# Nanobody swaps against a bacterial DUF5615 domain-containing protein

The nanobody covered a helix, a nearby strand and adjoining loops on its target, a bacterial DUF5615 domain-containing protein. All structures and binding outcomes here were computed predictions, with no affinity measurements behind them.

Target sequence: MKFKLDENFGTRTQEIFRAAGHDIQTVRSQELQGCLDRNLYEVCCKEQRCLITLDLDFADVISFPPCSASGIVVIRIPRNPGFALLEQLVLQFLQLLTQMPVEKKLWIVEVGRIRIHQSEAGK

Starting nanobody: EVQLVESGGGLVQPGGSLRLSCAASGGSISTGAVGWFRQAPGKEREFVAAIIVSNGLLAYADSVKGRFTISADNSKNTAYLQMNSLKPEDTAVYYCAKFDGPDDEDWGQGTLVTVSS

Structure prediction before any mutation:
Amino acid sequence: MKFKLDENFGTRTQEIFRAAGHDIQTVRSQELQGCLDRNLYEVCCKEQRCLITLDLDFADVISFPPCSASGIVVIRIPRNPGFALLEQLVLQFLQLLTQMPVEKKLWIVEVGRIRIHQSEAGK
Amino acid sequence: EVQLVESGGGLVQPGGSLRLSCAASGGSISTGAVGWFRQAPGKEREFVAAIIVSNGLLAYADSVKGRFTISADNSKNTAYLQMNSLKPEDTAVYYCAKFDGPDDEDWGQGTLVTVSS
């Protein structure tokens, strides 16, 4: 599957995606955050890539509709910053992805569960 | 090829509870994932809940948050959907599905749940 990873995903995390057989690109940015969010979303839509991010702003389905993208995945890390926890949550995401599609949906990956937001056709 | 049979649907008043069962045969629920989907008249089928039985990974649609619970009993080769605080918008045919990869899925015939006063 094709993904766009934000800058918070380092080399080890990128290799987890590649080892699972996925096509990934990363975003390099030193620009203003607000402009980056809209631009990043639009780039993901144009390139047909599922966005993988730690930024909860992308969980706003009105501002960033998942149905116009190949899906949006927001990984929620607790305030206790552990690299092992991020990798565990990435592996949990990839495990469920082997069973179910993320296309046009918002997945929120949390410790212990994945929440899935989906729009009904005609609503 | 796994055969799935749903049961436990019926008519219930708003605020009520139902427990759906999905009995599997011809394969084990302990491999891959088991999920529940629903389809209301005139609407597309939508995801409700899933479990990867081997490690307990759970997934839920936001629309059923805190109201529905998926579980599995490996000894009975059966998955369950406990539905609490039912609303009229939960009215649908509920389908059980078994996933052993992105292109390897088996579906039950569905069980009707009607929530009305």
């Amino acid at each position: 599957m094709k993904f766009k990873l934000d800058e918070n995903f380092g080399t080890r995390t990128q290799e987890i995606f590649r080892a699972a057989g996925h096509d990934i690109q990363t975003v390099r940015s030193q620009e203003l955050q607000g402009c980056l969010d809209r631009n990043l979303y639009e780039v993901c839509c144009k390139e047909q890539r599922c966005l993988i991010t730690l930024d909860l702003d992308f969980a706003d389905v009105i501002s960033f509709p998942p149905c116009s993208a190949s899906g949006i995945v927001v990984i929620r890390i607790p305030r206790n910053p552990g690299f092992a926890l991020l990798e565990q949550l990435v592996l949990q995401f990839l495990q469920l992805l082997t069973q179910m599609p993320v296309e046009k949906k918002l997945w929120i990956v949390e410790v212990g569960r994945i929440r899935i937001h989906q729009s009904e056709a005609g609503k | 090829e796994v055969q799935l049979v749903e049961s436990g649907g019926g008519l219930v008043q708003p605020g009520g509870s139902l427990r759906l069962s999905c009995a599997a045969s011809g394969g084990s629920i302990s491999t891959g994932a088991v999920g529940w989907f629903r389809q209301a008249p005139g609407k597309e089928r939508e995801f409700v809940a899933a479990i990867i039985v081997s490690n307990g990974l759970l997934a839920y649609a936001d629309s059923v948050k805190g109201r529905f619970t998926i579980s599995a009993d490996n000894s009975k080769n059966t998955a369950y959907l406990q539905m609490n605080s039912l609303k009229p918008e939960d009215t649908a045919v509920y389908y059980c599905a078994k996933f052993d990869g992105p292109d390897d899925e088996d579906w039950g015939q569905g069980t009707l749940v009607t929530v009305s006063s």

Numbering runs sequentially along each chain, without an antibody scheme. The binder's CDR loops met the target helix around Gln92 to Gln99, while CDR2 and the framework hydrogen-bonded to the backbone of target Ile114 and Ile116. Every swap was in the binder, and each candidate was built on the running best and compared with it.

## Asp103→Tyr

Asp103, in CDR3, had no steady target contact. Checked in silico, Asp103→Tyr looked like an upgrade and became the running best. Tyrosine made no steady contact either, although binder Ala59 now packed against target Ile114. Removing a charge from this acidic loop may have helped indirectly.

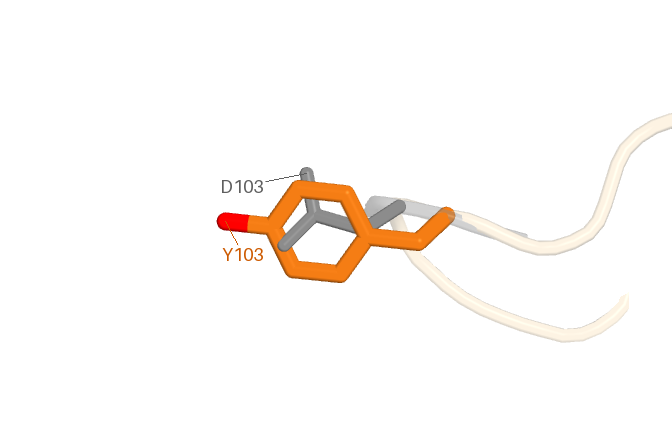
Asp103→Tyr, with the old side chain gray and the new one orange; target residues, blue in these close-ups, are too distant to appear here. Dashes in these pictures mark polar contacts in a single prediction; the text follows the consensus of the predictions, so the two can differ.

## Ile52→Val, Leu57→Arg and Leu58→Ile

In CDR2, Ile52 rested on target Gln95 and Leu96, Leu57 touched target Gln92 and Gly112 through Ile114, and Leu58 formed backbone hydrogen bonds with target Gly112 and Ile114. With these swaps, the complex was predicted to form far less readily. No reliable pose emerged. Lost hydrophobic packing or a positive charge near target Arg113 could have contributed.

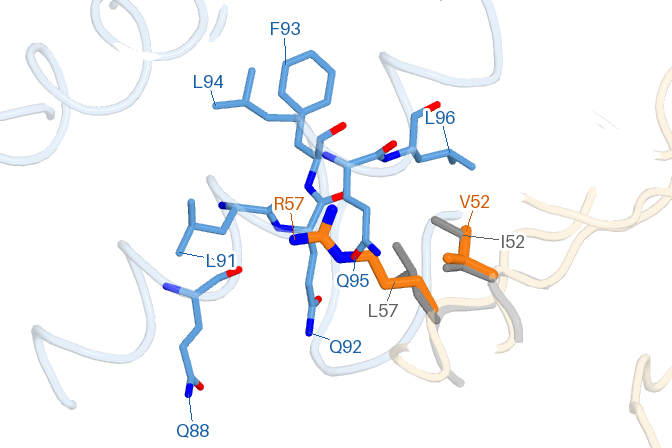
Leu57→Arg and Ile52→Val, overlaid on the earlier pose beside target Gln92, Gln95 and Leu96.

## Gly101→Glu

The backbone of Gly101, in CDR3, hydrogen-bonded to target Gln99. As a result of Gly101→Glu, predicted affinity fell sharply. The binder could not be placed with confidence. Glycine permits backbone angles that other residues resist, and this loop may have needed them.

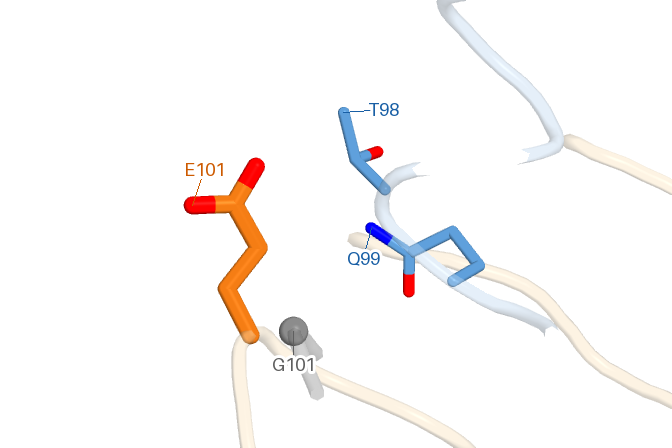
Gly101→Glu beside target Thr98 and Gln99.

## Ile52→Phe, Leu57→Asn and Leu58→Thr

Ile52 and Leu57 packed against the target helix, while Leu58 paired with the target backbone. In silico, this candidate looked like a major downgrade. Its pose was uncertain. Crowding at 52 and lost hydrophobic surface at 57 were both plausible, but could not be separated.

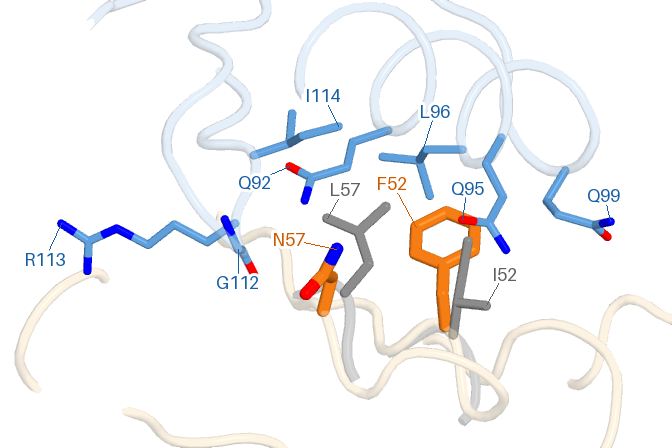
Ile52→Phe and Leu57→Asn, overlaid on the earlier pose near target Gln92, Leu96 and Ile114.

## Leu57→Gln, Phe99→Thr and Asp100→Trp

Leu57 lay between the target's helix and strand, and CDR3's Phe99 and Asp100 only grazed target Gln99. Once all three were swapped, the complex was expected to form much less readily. There was no dependable pose, and disturbance of either binder loop might have been responsible.

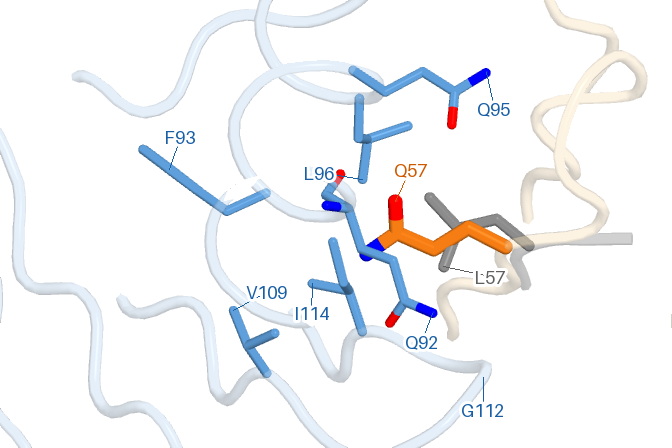
Leu57→Gln, overlaid on the earlier pose near target Gln92, Leu96 and Ile114.

## Ala59→Phe

Ala59, in CDR2, sat against target Ile114. Ala59→Phe cost a large amount of predicted affinity and left no convincing pose. A ring probably could not fit between the binder's backbone hydrogen bonds at 58 and 60, even in hydrophobic surroundings.

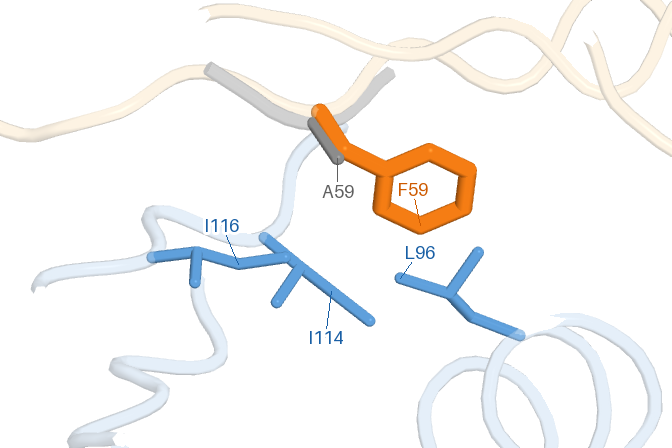
Ala59→Phe beside target Leu96, Ile114 and Ile116.

## Ser54→Asn

Ser54, in CDR2, made no lasting target contact. Computationally, Ser54→Asn looked like a wash and was not kept. Asparagine merely brushed target Gln95, suggesting a peripheral position where either small polar residue would do.

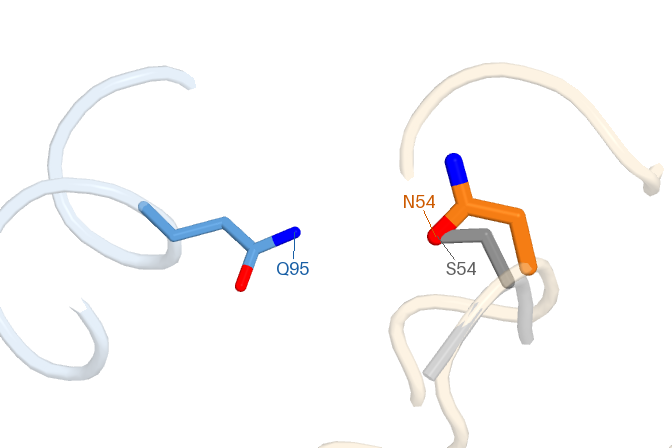
Ser54→Asn beside target Gln95.

## Gly101→Tyr

Gly101 offered target Gln99 a backbone hydrogen bond. With tyrosine there, the complex was predicted to form less readily. The bond disappeared, and Tyr101 only skimmed target Thr98 and Gln99. Together with the glutamate result, this pointed to a need for glycine's shape more than a problem with charge alone.

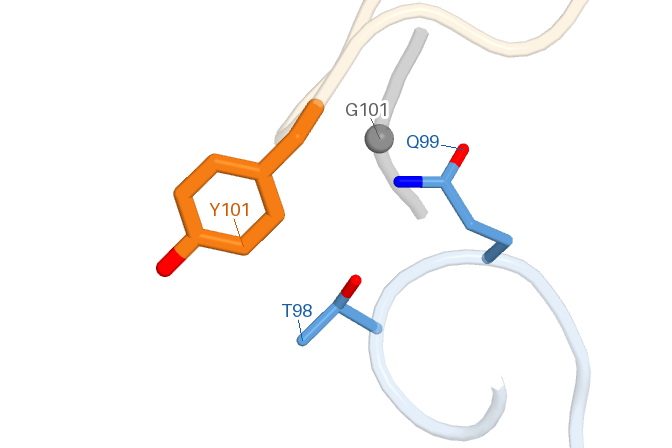
Gly101→Tyr beside target Thr98 and Gln99.

## Glu105→Gln

Glu105, in CDR3, had no steady hold on the target. As a result of Glu105→Gln, predicted affinity rose, and the candidate became the running best. Glutamine also lacked steady contacts, so these did not explain the gain. Less negative charge in CDR3 again seemed a possible cause.

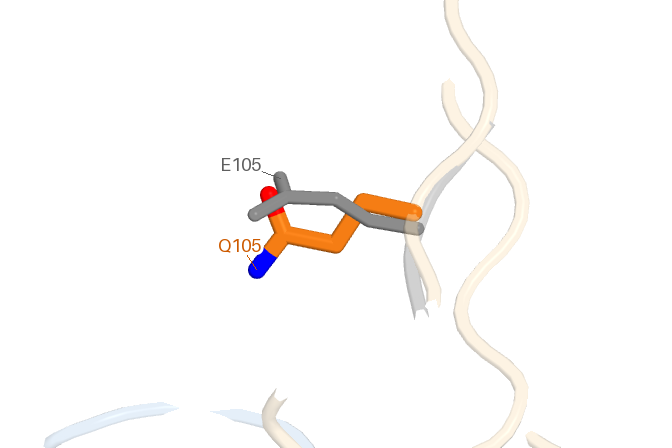
Glu105→Gln, with no target residue near enough to draw.

## Phe99→Gly

In the running best, binder Phe99 packed against target Gln99. Checked in silico, Phe99→Gly looked like a severe downgrade. No trustworthy pose remained. Removing the side chain probably sacrificed packing and loosened the base of CDR3.

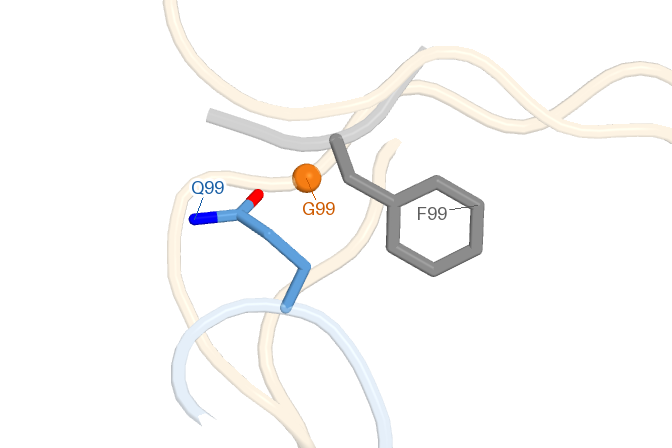
Binder Phe99→Gly beside target Gln99.

## Leu58→Phe

Leu58 touched target Arg113 and hydrogen-bonded to the backbone of target Gly112 and Ile114. After Leu58→Phe, the complex was expected to form less readily. Phenylalanine kept the Arg113 and Ile114 contacts but lost the Gly112 bond. Binder Leu57 gained packing on target Arg113, while binder Phe99 lost its packing on target Gln99. The ring may have shifted the strand pairing.

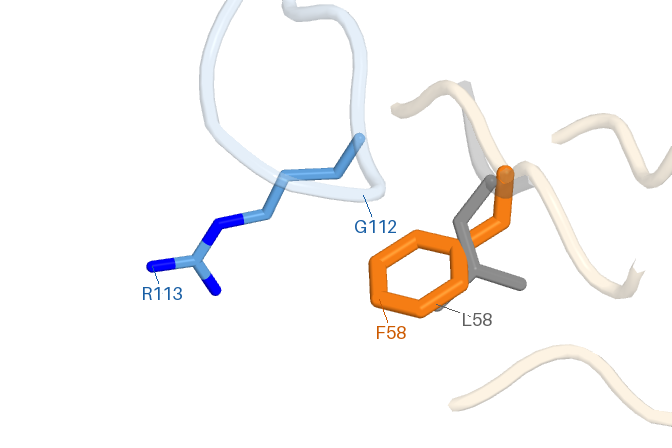
Leu58→Phe beside target Gly112 and Arg113.

## Ile52→Pro, Leu57→Ile and Leu58→Gln

Ile52 covered target Gln95 and Leu96, Leu57 met target Gln92 and Gly112, and Leu58 ran along the target strand. These swaps brought a steep loss of predicted affinity, with no credible pose. Proline can disrupt a strand, although it was not tested alone.

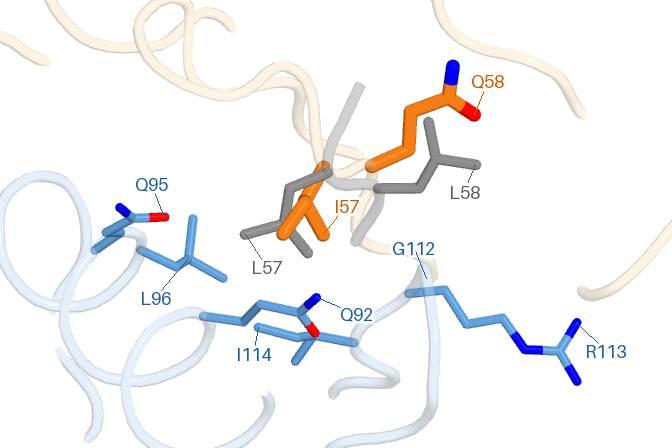
Leu57→Ile and Leu58→Gln near target Gln92, Arg113 and Ile114.

## Asn55→Leu, Leu57→Ile and Asp104→Ser

CDR2's Asn55 hydrogen-bonded to target Gln95, Leu57 touched target Gln92 and Gly112, and CDR3's Asp104 had no steady partner. In silico, the trio looked like a large downgrade. The pose was unresolved. Leucine's side chain cannot hydrogen-bond, which offered one possible explanation.

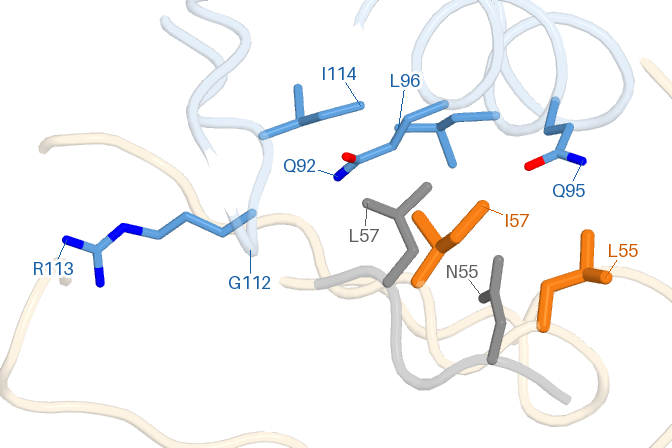
Leu57→Ile and Asn55→Leu near target Gln92, Gln95 and Gly112.

## Asn55→Ser, Asp100→Asn and Pro102→Lys

Asn55 bonded to target Gln95, while CDR3's Asp100 and Pro102 brushed target Gln99 and Thr98, respectively. With these swaps, the complex was predicted to form more readily, and all three entered the running best.

Ser55 preserved the hydrogen bond, and Asn100 stayed marginal. Lys102 packed against target Leu97, Gln99, Met100 and Pro101 and made a backbone hydrogen bond to target Thr98, which proline, lacking an amide hydrogen, could not have donated. Binder Ala59 lost its packing on target Ile114. The new contacts or the reduced acidity may have helped, but no swap was isolated.

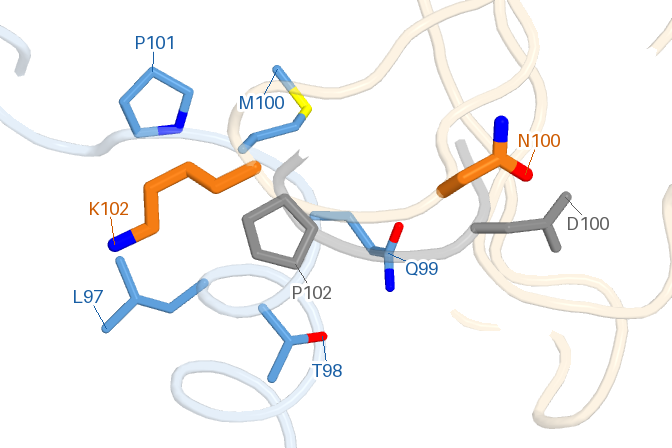
Pro102→Lys and Asp100→Asn beside target Leu97 through Pro101.

## Phe99→Ile

Binder Phe99 now rested on target Gln99 and Met100. After Phe99→Ile, predicted affinity was essentially unchanged, and phenylalanine stayed. Isoleucine kept only the Gln99 contact, while binder Gly101 and Lys102 lost their backbone hydrogen bonds to the target. Given the glycine result, hydrophobic bulk seemed to matter more than aromaticity.

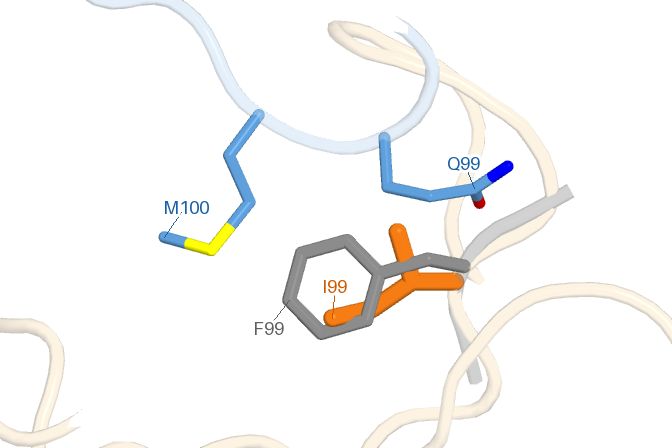
Binder Phe99→Ile beside target Gln99 and Met100.

## Gln105→Leu

Gln105 only just reached target Gln99. Checked in silico, Gln105→Leu looked like a wash and was dropped. Leucine had no steady contact. Binder Tyr103 gained packing on target Gln99 and Met100, while Lys102 lost those contacts and target Leu97, perhaps an even trade.

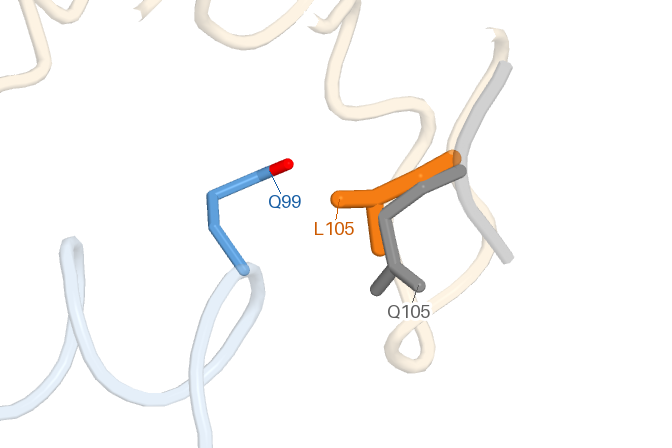
Gln105→Leu near target Gln99.

## Ser55→Phe

Ser55 hydrogen-bonded to target Gln95. With Ser55→Phe, the complex was predicted to form far less readily. The ring packed against Gln95 without that bond. Binder Ala59 shifted from target Leu96 to Ile114, and binder Lys102 lost packing on target Leu97 and Gln99. Since asparagine and serine both made the bond, a small polar side chain probably suited this spot.

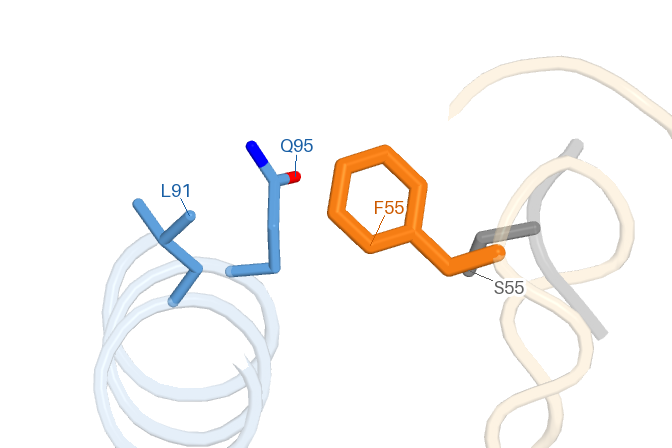
Ser55→Phe beside target Leu91 and Gln95.

## Gly32→Leu, Gly101→Asp and Tyr103→Ser

CDR1's Gly32 grazed target Gln99, Gly101 hydrogen-bonded to it, and Tyr103 lightly touched target Glu103. As a result of these swaps, predicted affinity dropped steeply. None of the new residues held a steady contact. Binder Lys102 lost its bond to target Thr98 and some packing, although binder Asp62 gained packing on target Ile116. Earlier results made replacing Gly101 a likely contributor.

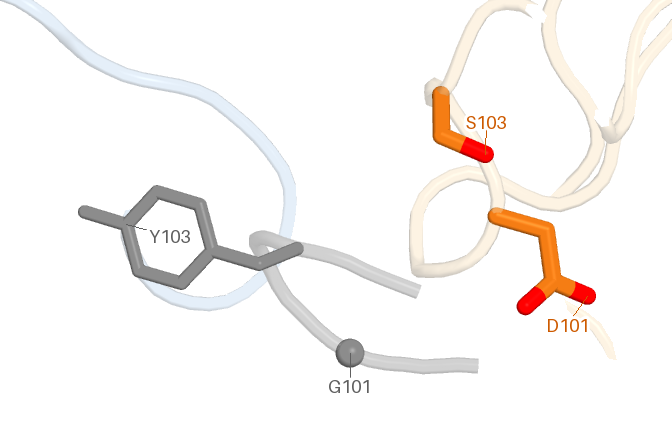
Gly101→Asp and Tyr103→Ser, with the old binder overlaid on the new pose and no target residue near enough to draw.

## What the predictions favored

The best design carried Asn55→Ser, Asp100→Asn, Pro102→Lys, Asp103→Tyr and Glu105→Gln. It was predicted to bind far better than the starting nanobody, with a confidently modelled interface.

Final nanobody: EVQLVESGGGLVQPGGSLRLSCAASGGSISTGAVGWFRQAPGKEREFVAAIIVSSGLLAYADSVKGRFTISADNSKNTAYLQMNSLKPEDTAVYYCAKFNGKYDQDWGQGTLVTVSS

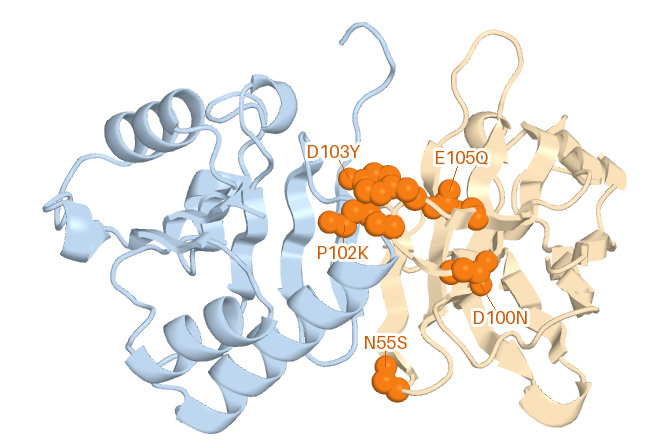
The final complex, with the target pale blue, the binder pale orange and changed side chains as orange spheres.

The predictions favored keeping binder positions 58 and 60 paired with the target backbone at Gly112, Ile114 and Ile116, with leucine at 58 and a small alanine at 59. Binder Ile52 and Leu57 supplied hydrophobic packing on the helix, though neither was swapped alone. The untested framework added Phe47 against target Met100 and Ile116, and salt bridges from Asp62 and Lys43 to target Arg115 and Glu120, respectively.

Along the target helix, the models preferred a small hydrogen-bonding side chain at binder 55, hydrophobic bulk at 99 and glycine at 101. A less acidic CDR3 also fared well, with Lys102 as part of a combined change. The swaps to avoid were phenylalanine at 55, 58 or 59, removal of the side chain at 99, and replacement of Gly101.